Biochemist: What are we starting from?

Structural biologist: The target is a DUF4269 domain-containing protein from Chloroflexota, and the design is a 67-residue minibinder. All structures and binding outcomes here are computed, and none has been checked by experiment.

Target: MQHQAFNLNTLKNGTERQQAAYDAIVRIGVMQALRPYTPVLAGTIPLDVDIPGSDLDILCYAPDLDTFAAEAEQQYGHIPTFNAQTKPINGHATHLVRFQAFDFDFELFTQAIPVEQQNGYVHMLIEHRLLALFPQSREPIRNLKRGGLKTEPAFAHHFKLIGDPYIVLLQLARLDDADLLRRFTT

Starting binder: MWEEIDEKEFDKALEFLVENGLSAEIVEELREMRSKLSGEEFFKVLAYYFFGRDDDAIEELYKYIKK

Co-folded model of the target and the binder:
């Protein structure tokens, strides 16, 4: 069973921006075309903390990145803004595909790691939990992003966490909701 | 791999980030955080705040401030 934040039906019935994102995803056919690679919608749009210019992020798993790269180019390489590269991210080879379609900047993020174990997935889960528990944090976090911060730093900054934002949010993910409420209520 | 960042190099990094869109309000908050971290730790926090985990972009900032 998928979490609500990762479910396309949530976008379909969400904000105007989320509904537009749903339509774009369906029209490029990415979830079906890349189905062997277990695509999962992630990032700020499904969380409803996006700002103008925010990407549509899709996380994929491929044991062989070259096979994924060939398939993605076959499907989307005709798009004039198509750009692909492989580089290490967090010590793992990562294939990045970017293109513009239907007023969205798509980013396909693929590693040889099952999606549920990717940092982007785990961060999205704790971010979703924090927004559910503290919905008043949504707009301040958007404002930090407008001020130049990336998403995880914006959450860490808002909740006054010191140190590497990407690590400290993973540490929070180990707390249950009662502990999170106790830590951040006041 | 990262040499210690002194105050002049730190100011150079912040100036670069402001020129590239980091708000002045966030700069002020980052200056408060500076005293709680070593220069190396703070450079990583500053870089992650603006670039996330984009190692290439972070390396370019580091090279720029060490010139």
């Amino acid at each position: 069973m998928q979490h609500q934040a990762f479910n396309l039906n949530t976008l379909k019935n969400g904000t105007e921006r989320q509904q537009a994102a749903y339509d774009a995803i369906v029209r490029i056919g990415v979830m079906q075309a890349l189905r062997p690679y277990t695509p999962v919608l992630a990032g700020t749009i499904p969380l409803d903390v996006d700002i103008p210019g925010s990407d549509l992020d899709i996380l994929c798993y491929a044991p062989d990145l070259d096979t994924f790269a060939a398939e993605a180019e076959q499907q989307y390489g005709h798009i004039p803004t198509f750009n692909a590269q492989t580089k290490p991210i967090n010590g793992h080879a990562t294939h990045l595909v970017r293109f513009q379609a239907f007023d969205f900047d798509f980013e396909l993020f693929t590693q040889a790691i099952p999606v549920e174990q990717q940092n982007g997935y785990v961060h999205m889960l704790i971010e979703h939990r924090l927004l559910a528990l503290f919905p008043q944090s949504r707009e301040p976090i958007r404002n930090l992003k407008r001020g130049g911060l990336k998403t995880e730093p914006a959450f860490a900054h808002h909740f006054k966490l010191i140190g590497d934002p990407y690590i400290v949010l993973l540490q929070l993910a180990r707390l249950d909701d009662a502990d999170l409420l106790r830590r951040f209520t006041t | 791999m990262w040499e210690e960042i002194d105050e002049k190099e730190f100011d150079k990094a912040l100036e670069f980030l402001v020129e590239n869109g980091l708000s002045a309000e966030i700069v002020e908050e980052l200056r408060e955080m500076r005293s709680k971290l070593s220069g190396e730790e703070f450079f990583k926090v500053l870089a992650y705040y603006f670039f996330g985990r984009d190692d290439d972009a972070i390396e370019e900032l580091y090279k720029y401030i060490k010139k």

Biochemist: How does the binder sit?

Structural biologist: Its S23 makes a backbone hydrogen bond with target G147, and I26 lies against L144, G147 and L149. Binder E29 and Y49 both hydrogen-bond to target H157, while Y49 also touches L149, P153 and P165 and bonds backbone to backbone with K150. Binder V45 and Y48 cover the target's 163–166 stretch, and R53 reaches N90, D164 and Y166.

Biochemist: What do the binder substitutions E19K and D56E do in round one?

Structural biologist: Predicted affinity is higher, so this becomes the reference, the design we build on and compare against. Neither helical position holds a steady target contact before or after, leaving the gain unexplained.

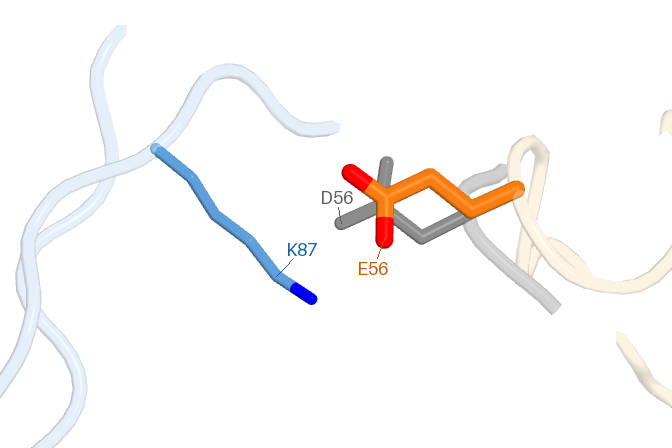
Binder D56E near target K87, with the old side chain gray, the new one orange and target residues blue. Dashes in these pictures mark polar contacts in a single prediction; the text follows the consensus of the predictions, so the two can differ.

Biochemist: And Y49E with R53P?

Structural biologist: A large predicted loss, with no reliable placement on the target. Glutamate probably cannot replace the ring lying against target L149 and P153, and proline cannot form arginine's salt bridge to D164. Either could be responsible.

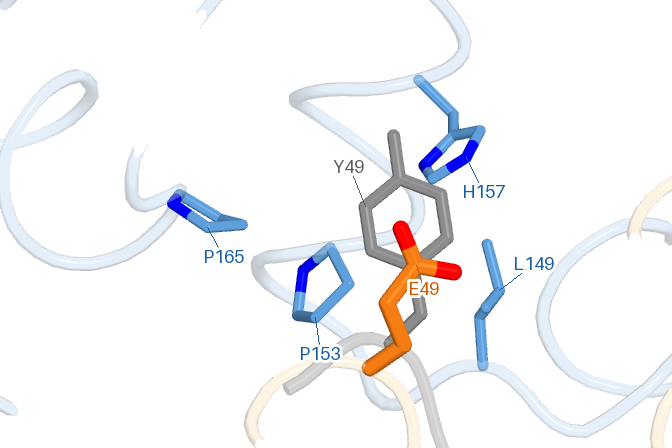
Binder Y49E with target L149, P153, H157 and P165.

Biochemist: What about R34Q and F50L?

Structural biologist: The modelled interaction gets stronger, and both join the reference. Position 34 has no steady contact either way, and leucine 50 only grazes target G148 and K150, as phenylalanine did. The effect may be indirect: binder R53 gains contacts with target N90, and D55 a backbone hydrogen bond with P88.

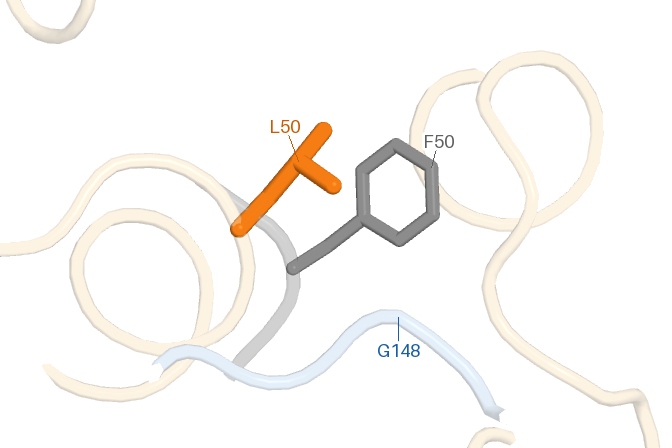
Binder F50L beside target G148.

Biochemist: Next, Y49W with D54V?

Structural biologist: It is far less likely to bind, by the model, and finds no convincing pose. Tryptophan is bulkier and lacks tyrosine's hydroxyl, the likely partner of target H157, while valine cannot keep the salt bridge to target K87.

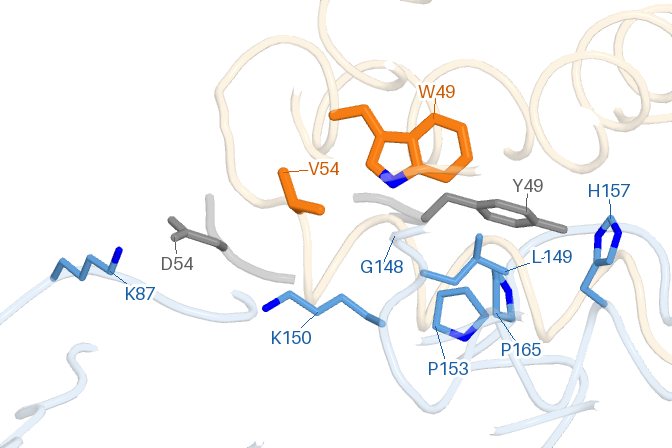
Binder Y49W and D54V, overlaid on the earlier pose, near target K87, L149, P153 and H157.

Biochemist: How do G52D and R53D fare?

Structural biologist: Predicted affinity is much lower, and the placement is uncertain. Binder R53 was paired with target D164, so two new acids in this loop may be repelled. Losing glycine could also strain the turn.

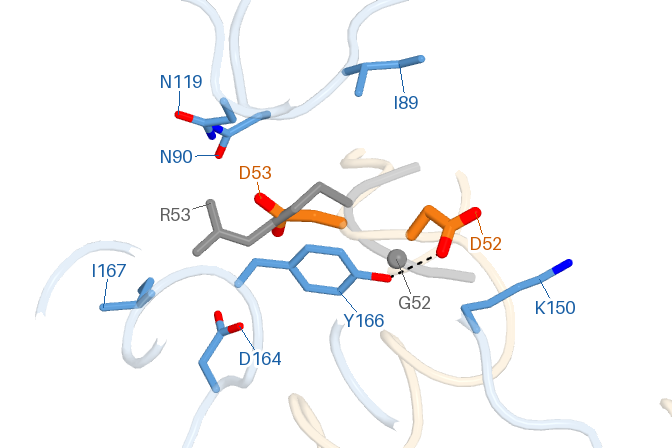
Binder G52D and R53D with target N90, K150, D164 and Y166.

Biochemist: And E29L with E56A?

Structural biologist: The modelled interaction gets much weaker, with no dependable pose. Leucine's side chain cannot hydrogen-bond to target H157, and alanine offers less surface where E56 was resting on target P88.

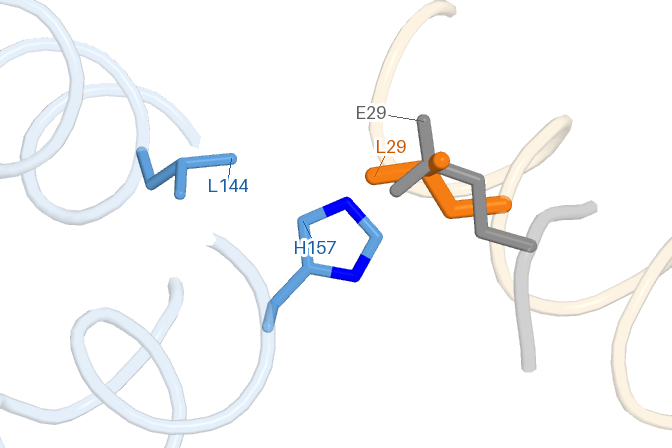
Binder E29L with target L144 and H157.

Biochemist: What happens with L14F and K67Q?

Structural biologist: A large predicted gain, and both are carried forward. Neither position steadily touches the target in either form, but binder M33 and K36 now meet target I162, and L37 meets G163. Perhaps the larger residue in helix 1 shifts how helix 2 sits, though the two substitutions are not separated.

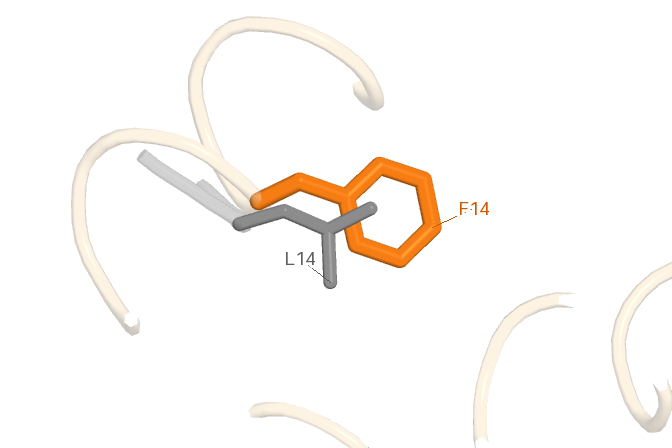
Binder L14F, with no target residue close enough to draw.

Biochemist: Then F51A and D54S?

Structural biologist: Predicted affinity is far lower. Serine gives up the salt bridge to target K87 and the contact with I89. Position 51 still only brushes target K150, but losing its ring may loosen the binder itself. Helix 2 also rearranges its contacts.

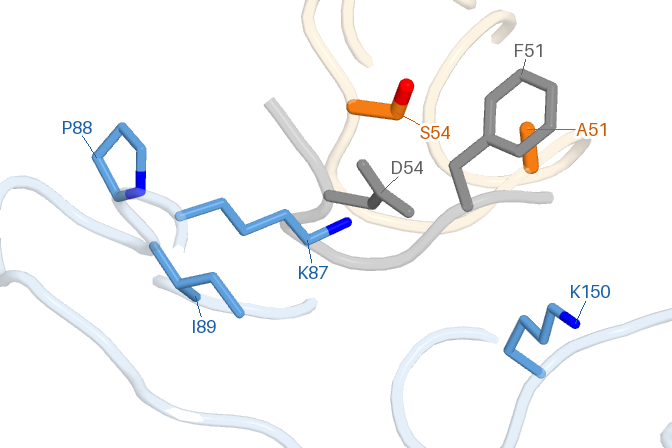
Binder D54S and F51A with target K87, P88, I89 and K150.

Biochemist: What about L37M with D55G?

Structural biologist: The model makes it much less likely to bind. Binder D55 touched target P88 and N90 and hydrogen-bonded to the backbone of P88 and G91; glycine keeps none of that. Methionine 37 only skims target I162 and G163, where leucine sat snugly.

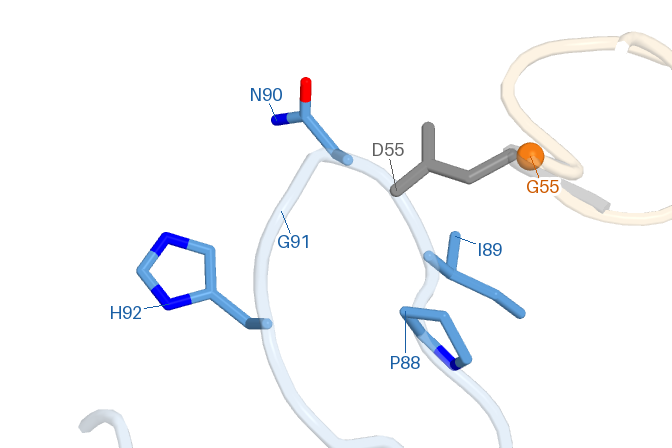
Binder D55G beside the target's P88–H92 segment.

Biochemist: And M33Q with R53M?

Structural biologist: That is a large predicted loss. Position 33 trades target I162 for H157 and K160. Methionine 53 keeps the backbone bond to target N90 and still lies on N90 and Y166, but loses the other hydrogen bond and the D164 salt bridge. This round cannot apportion the loss.

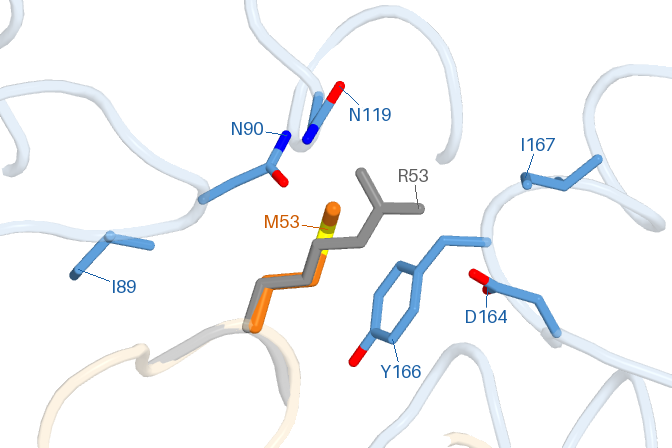
Binder R53M with target N90, N119, D164 and Y166.

Biochemist: What about R53M with F42K?

Structural biologist: Predicted affinity is higher, and this is the new reference. Position 42 has no steady target contact before or after. Methionine 53 again gives up the salt bridge, but now touches target N119 as well as N90 and Y166. Binder M33 shifts to target H157 and K160, and Q34 bonds to the L161 backbone. So the salt bridge looks dispensable, and the previous loss may owe more to M33Q, although F42K could be compensating here.

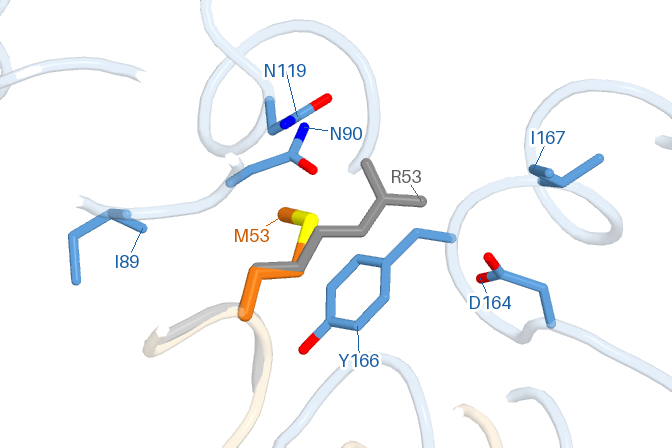
Binder R53M among target I89, N90, N119 and Y166.

Biochemist: How does I26M with Y49W do?

Structural biologist: The modelled interaction becomes far weaker, and no pose is trustworthy. Both original residues lay on target L149, and a flexible methionine and a larger ring may fit there poorly. Tryptophan has now appeared in two losses, though never alone.

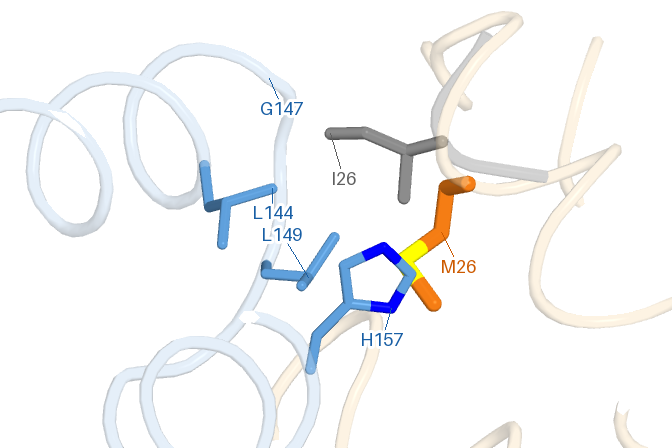
Binder I26M, overlaid on the earlier pose, with target L144, G147, L149 and H157.

Biochemist: And G52E with M53V?

Structural biologist: Predicted affinity drops sharply. The shorter valine still touches target N90 and Y166 but loses N119 and the N90 backbone bond. Position 52 remains at the fringe of target K150 and Y166. Binder Y49 and D55 also lose backbone bonds, suggesting a distorted loop.

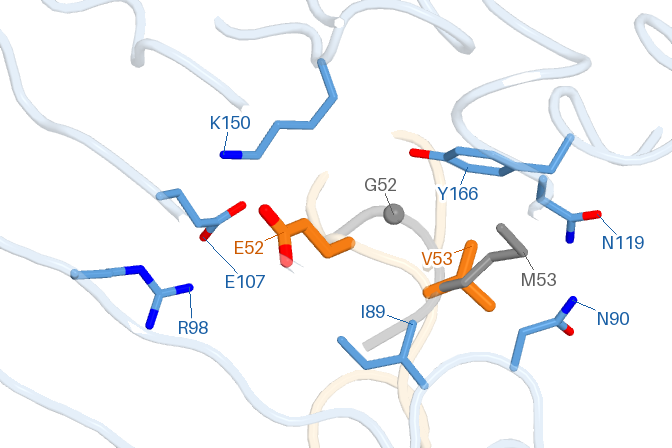
Binder M53V and G52E with target N90, N119, K150 and Y166.

Biochemist: What do E29S and L50T give?

Structural biologist: A large predicted loss. Serine keeps a hydrogen bond to target H157, and position 50 still just grazes K150. However, binder Y49 loses its own bond to H157, and M53 and D54 lose contacts. Threonine, a poorer helix former, may unsettle helix 3.

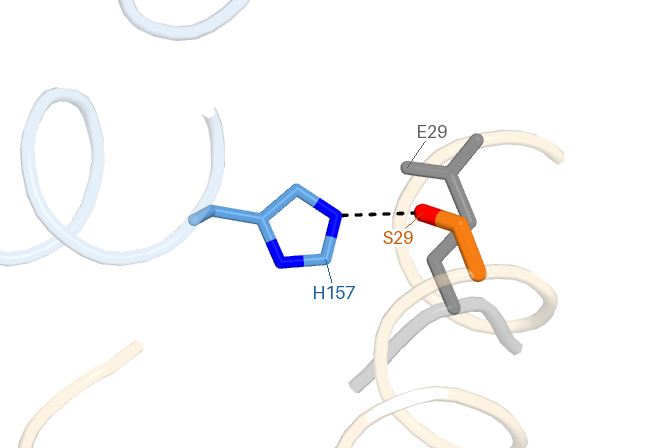
Binder E29S with target H157.

Biochemist: Next, Q34M and D55S?

Structural biologist: By the model, binding is far less likely, with no credible pose. Methionine cannot reproduce glutamine's hydrogen bonds to the backbone of target L161 and G163. Serine is probably too short to match aspartate's bonds to the target backbone at N90 and G91.

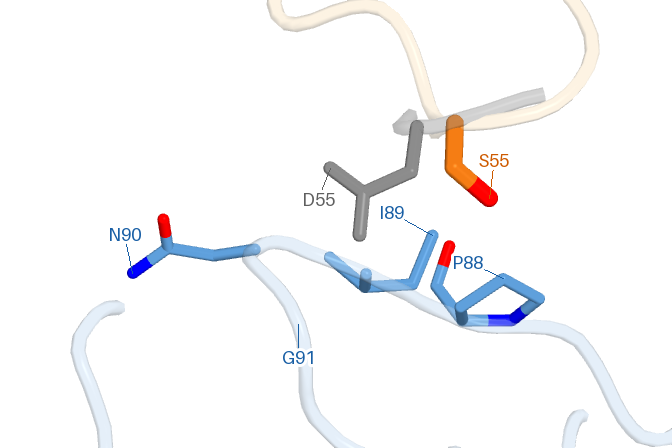
Binder D55S, overlaid on the earlier pose, with target P88, I89, N90 and G91.

Biochemist: And Q34L with D54E?

Structural biologist: Predicted affinity is much lower, and the binder sits differently. Leucine loses those backbone bonds and the contact with target I162. Glutamate keeps the charge yet loses target K87 and I89, so length may matter, or the changed pose may simply carry it away.

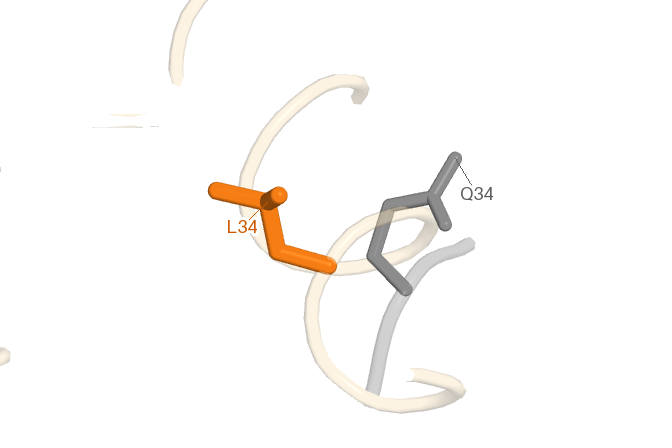
Binder Q34L, with the old binder laid onto the new pose and no target residue close enough to draw.

Biochemist: What about S23D and F51I?

Structural biologist: The modelled interaction weakens greatly. Aspartate keeps the backbone bond to target G147 and adds some contact there, while isoleucine loses the faint touch on K150. Binder Y49 loses both its hydrogen bonds, perhaps because F51 helped position that helix.

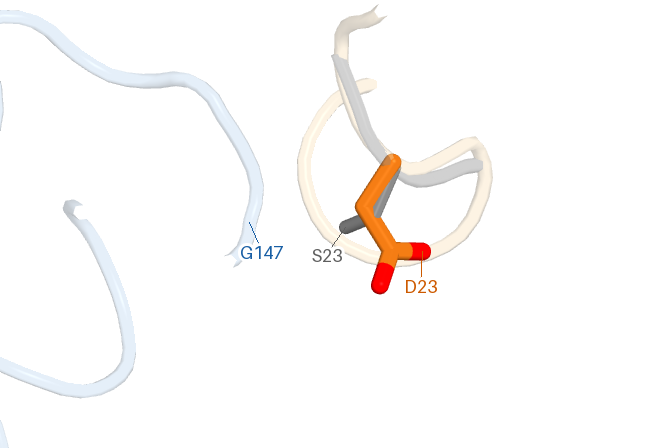
Binder S23D with target G147.

Biochemist: And E29M with E56D?

Structural biologist: Another large predicted loss, without a reliable pose. Methionine, like leucine, is a poor hydrogen-bond partner for target H157, and the shorter aspartate may not reach K87 and P88 as E56 did.

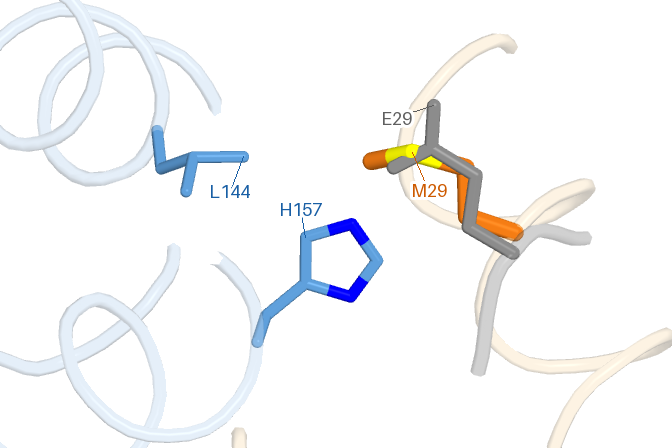
Binder E29M with target L144 and H157.

Biochemist: Which design comes out best?

Structural biologist: The reference from round eleven, carrying L14F, E19K, R34Q, F42K, F50L, R53M, D56E and K67Q. Its predicted affinity is far higher than the starting design's, and the model is confident in its interface.

Final binder: MWEEIDEKEFDKAFEFLVKNGLSAEIVEELREMQSKLSGEEKFKVLAYYLFGMDDEAIEELYKYIKQ

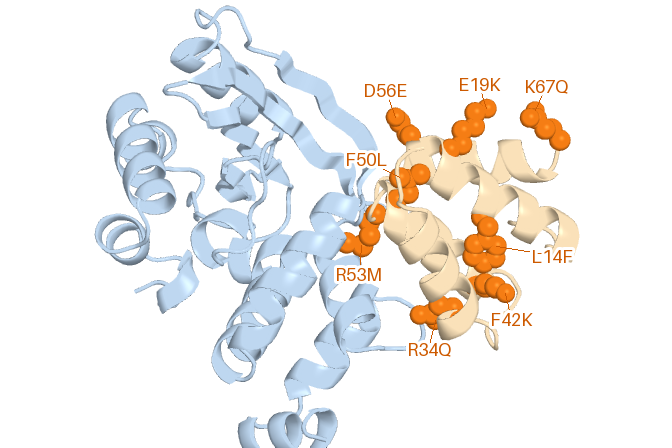
The final complex, with the target pale blue, the binder pale orange and the substituted side chains as orange spheres.

Biochemist: So what does this target want from a binder?

Structural biologist: The predictions favor nonpolar contact around target L149, supplied by binder L22, I26 and Y49, with Y49 and E29 hydrogen-bonding to H157. Along the target's 160–166 stretch, they favor M33, L37, V45 and Y48 for packing and a polar Q34 for the exposed backbone. At the target's 87–91 segment, they favor a long side chain at binder 53, followed by the acidic D54, D55 and E56.

They disfavor replacing Y49, G52 or F51, putting nonpolar residues at 29 or 34, shortening 53, and altering that acidic trio. Since substitutions came in pairs, each preference is an inference. Positions away from the interface deserve attention too, as the largest predicted gain came from two that make no steady target contact.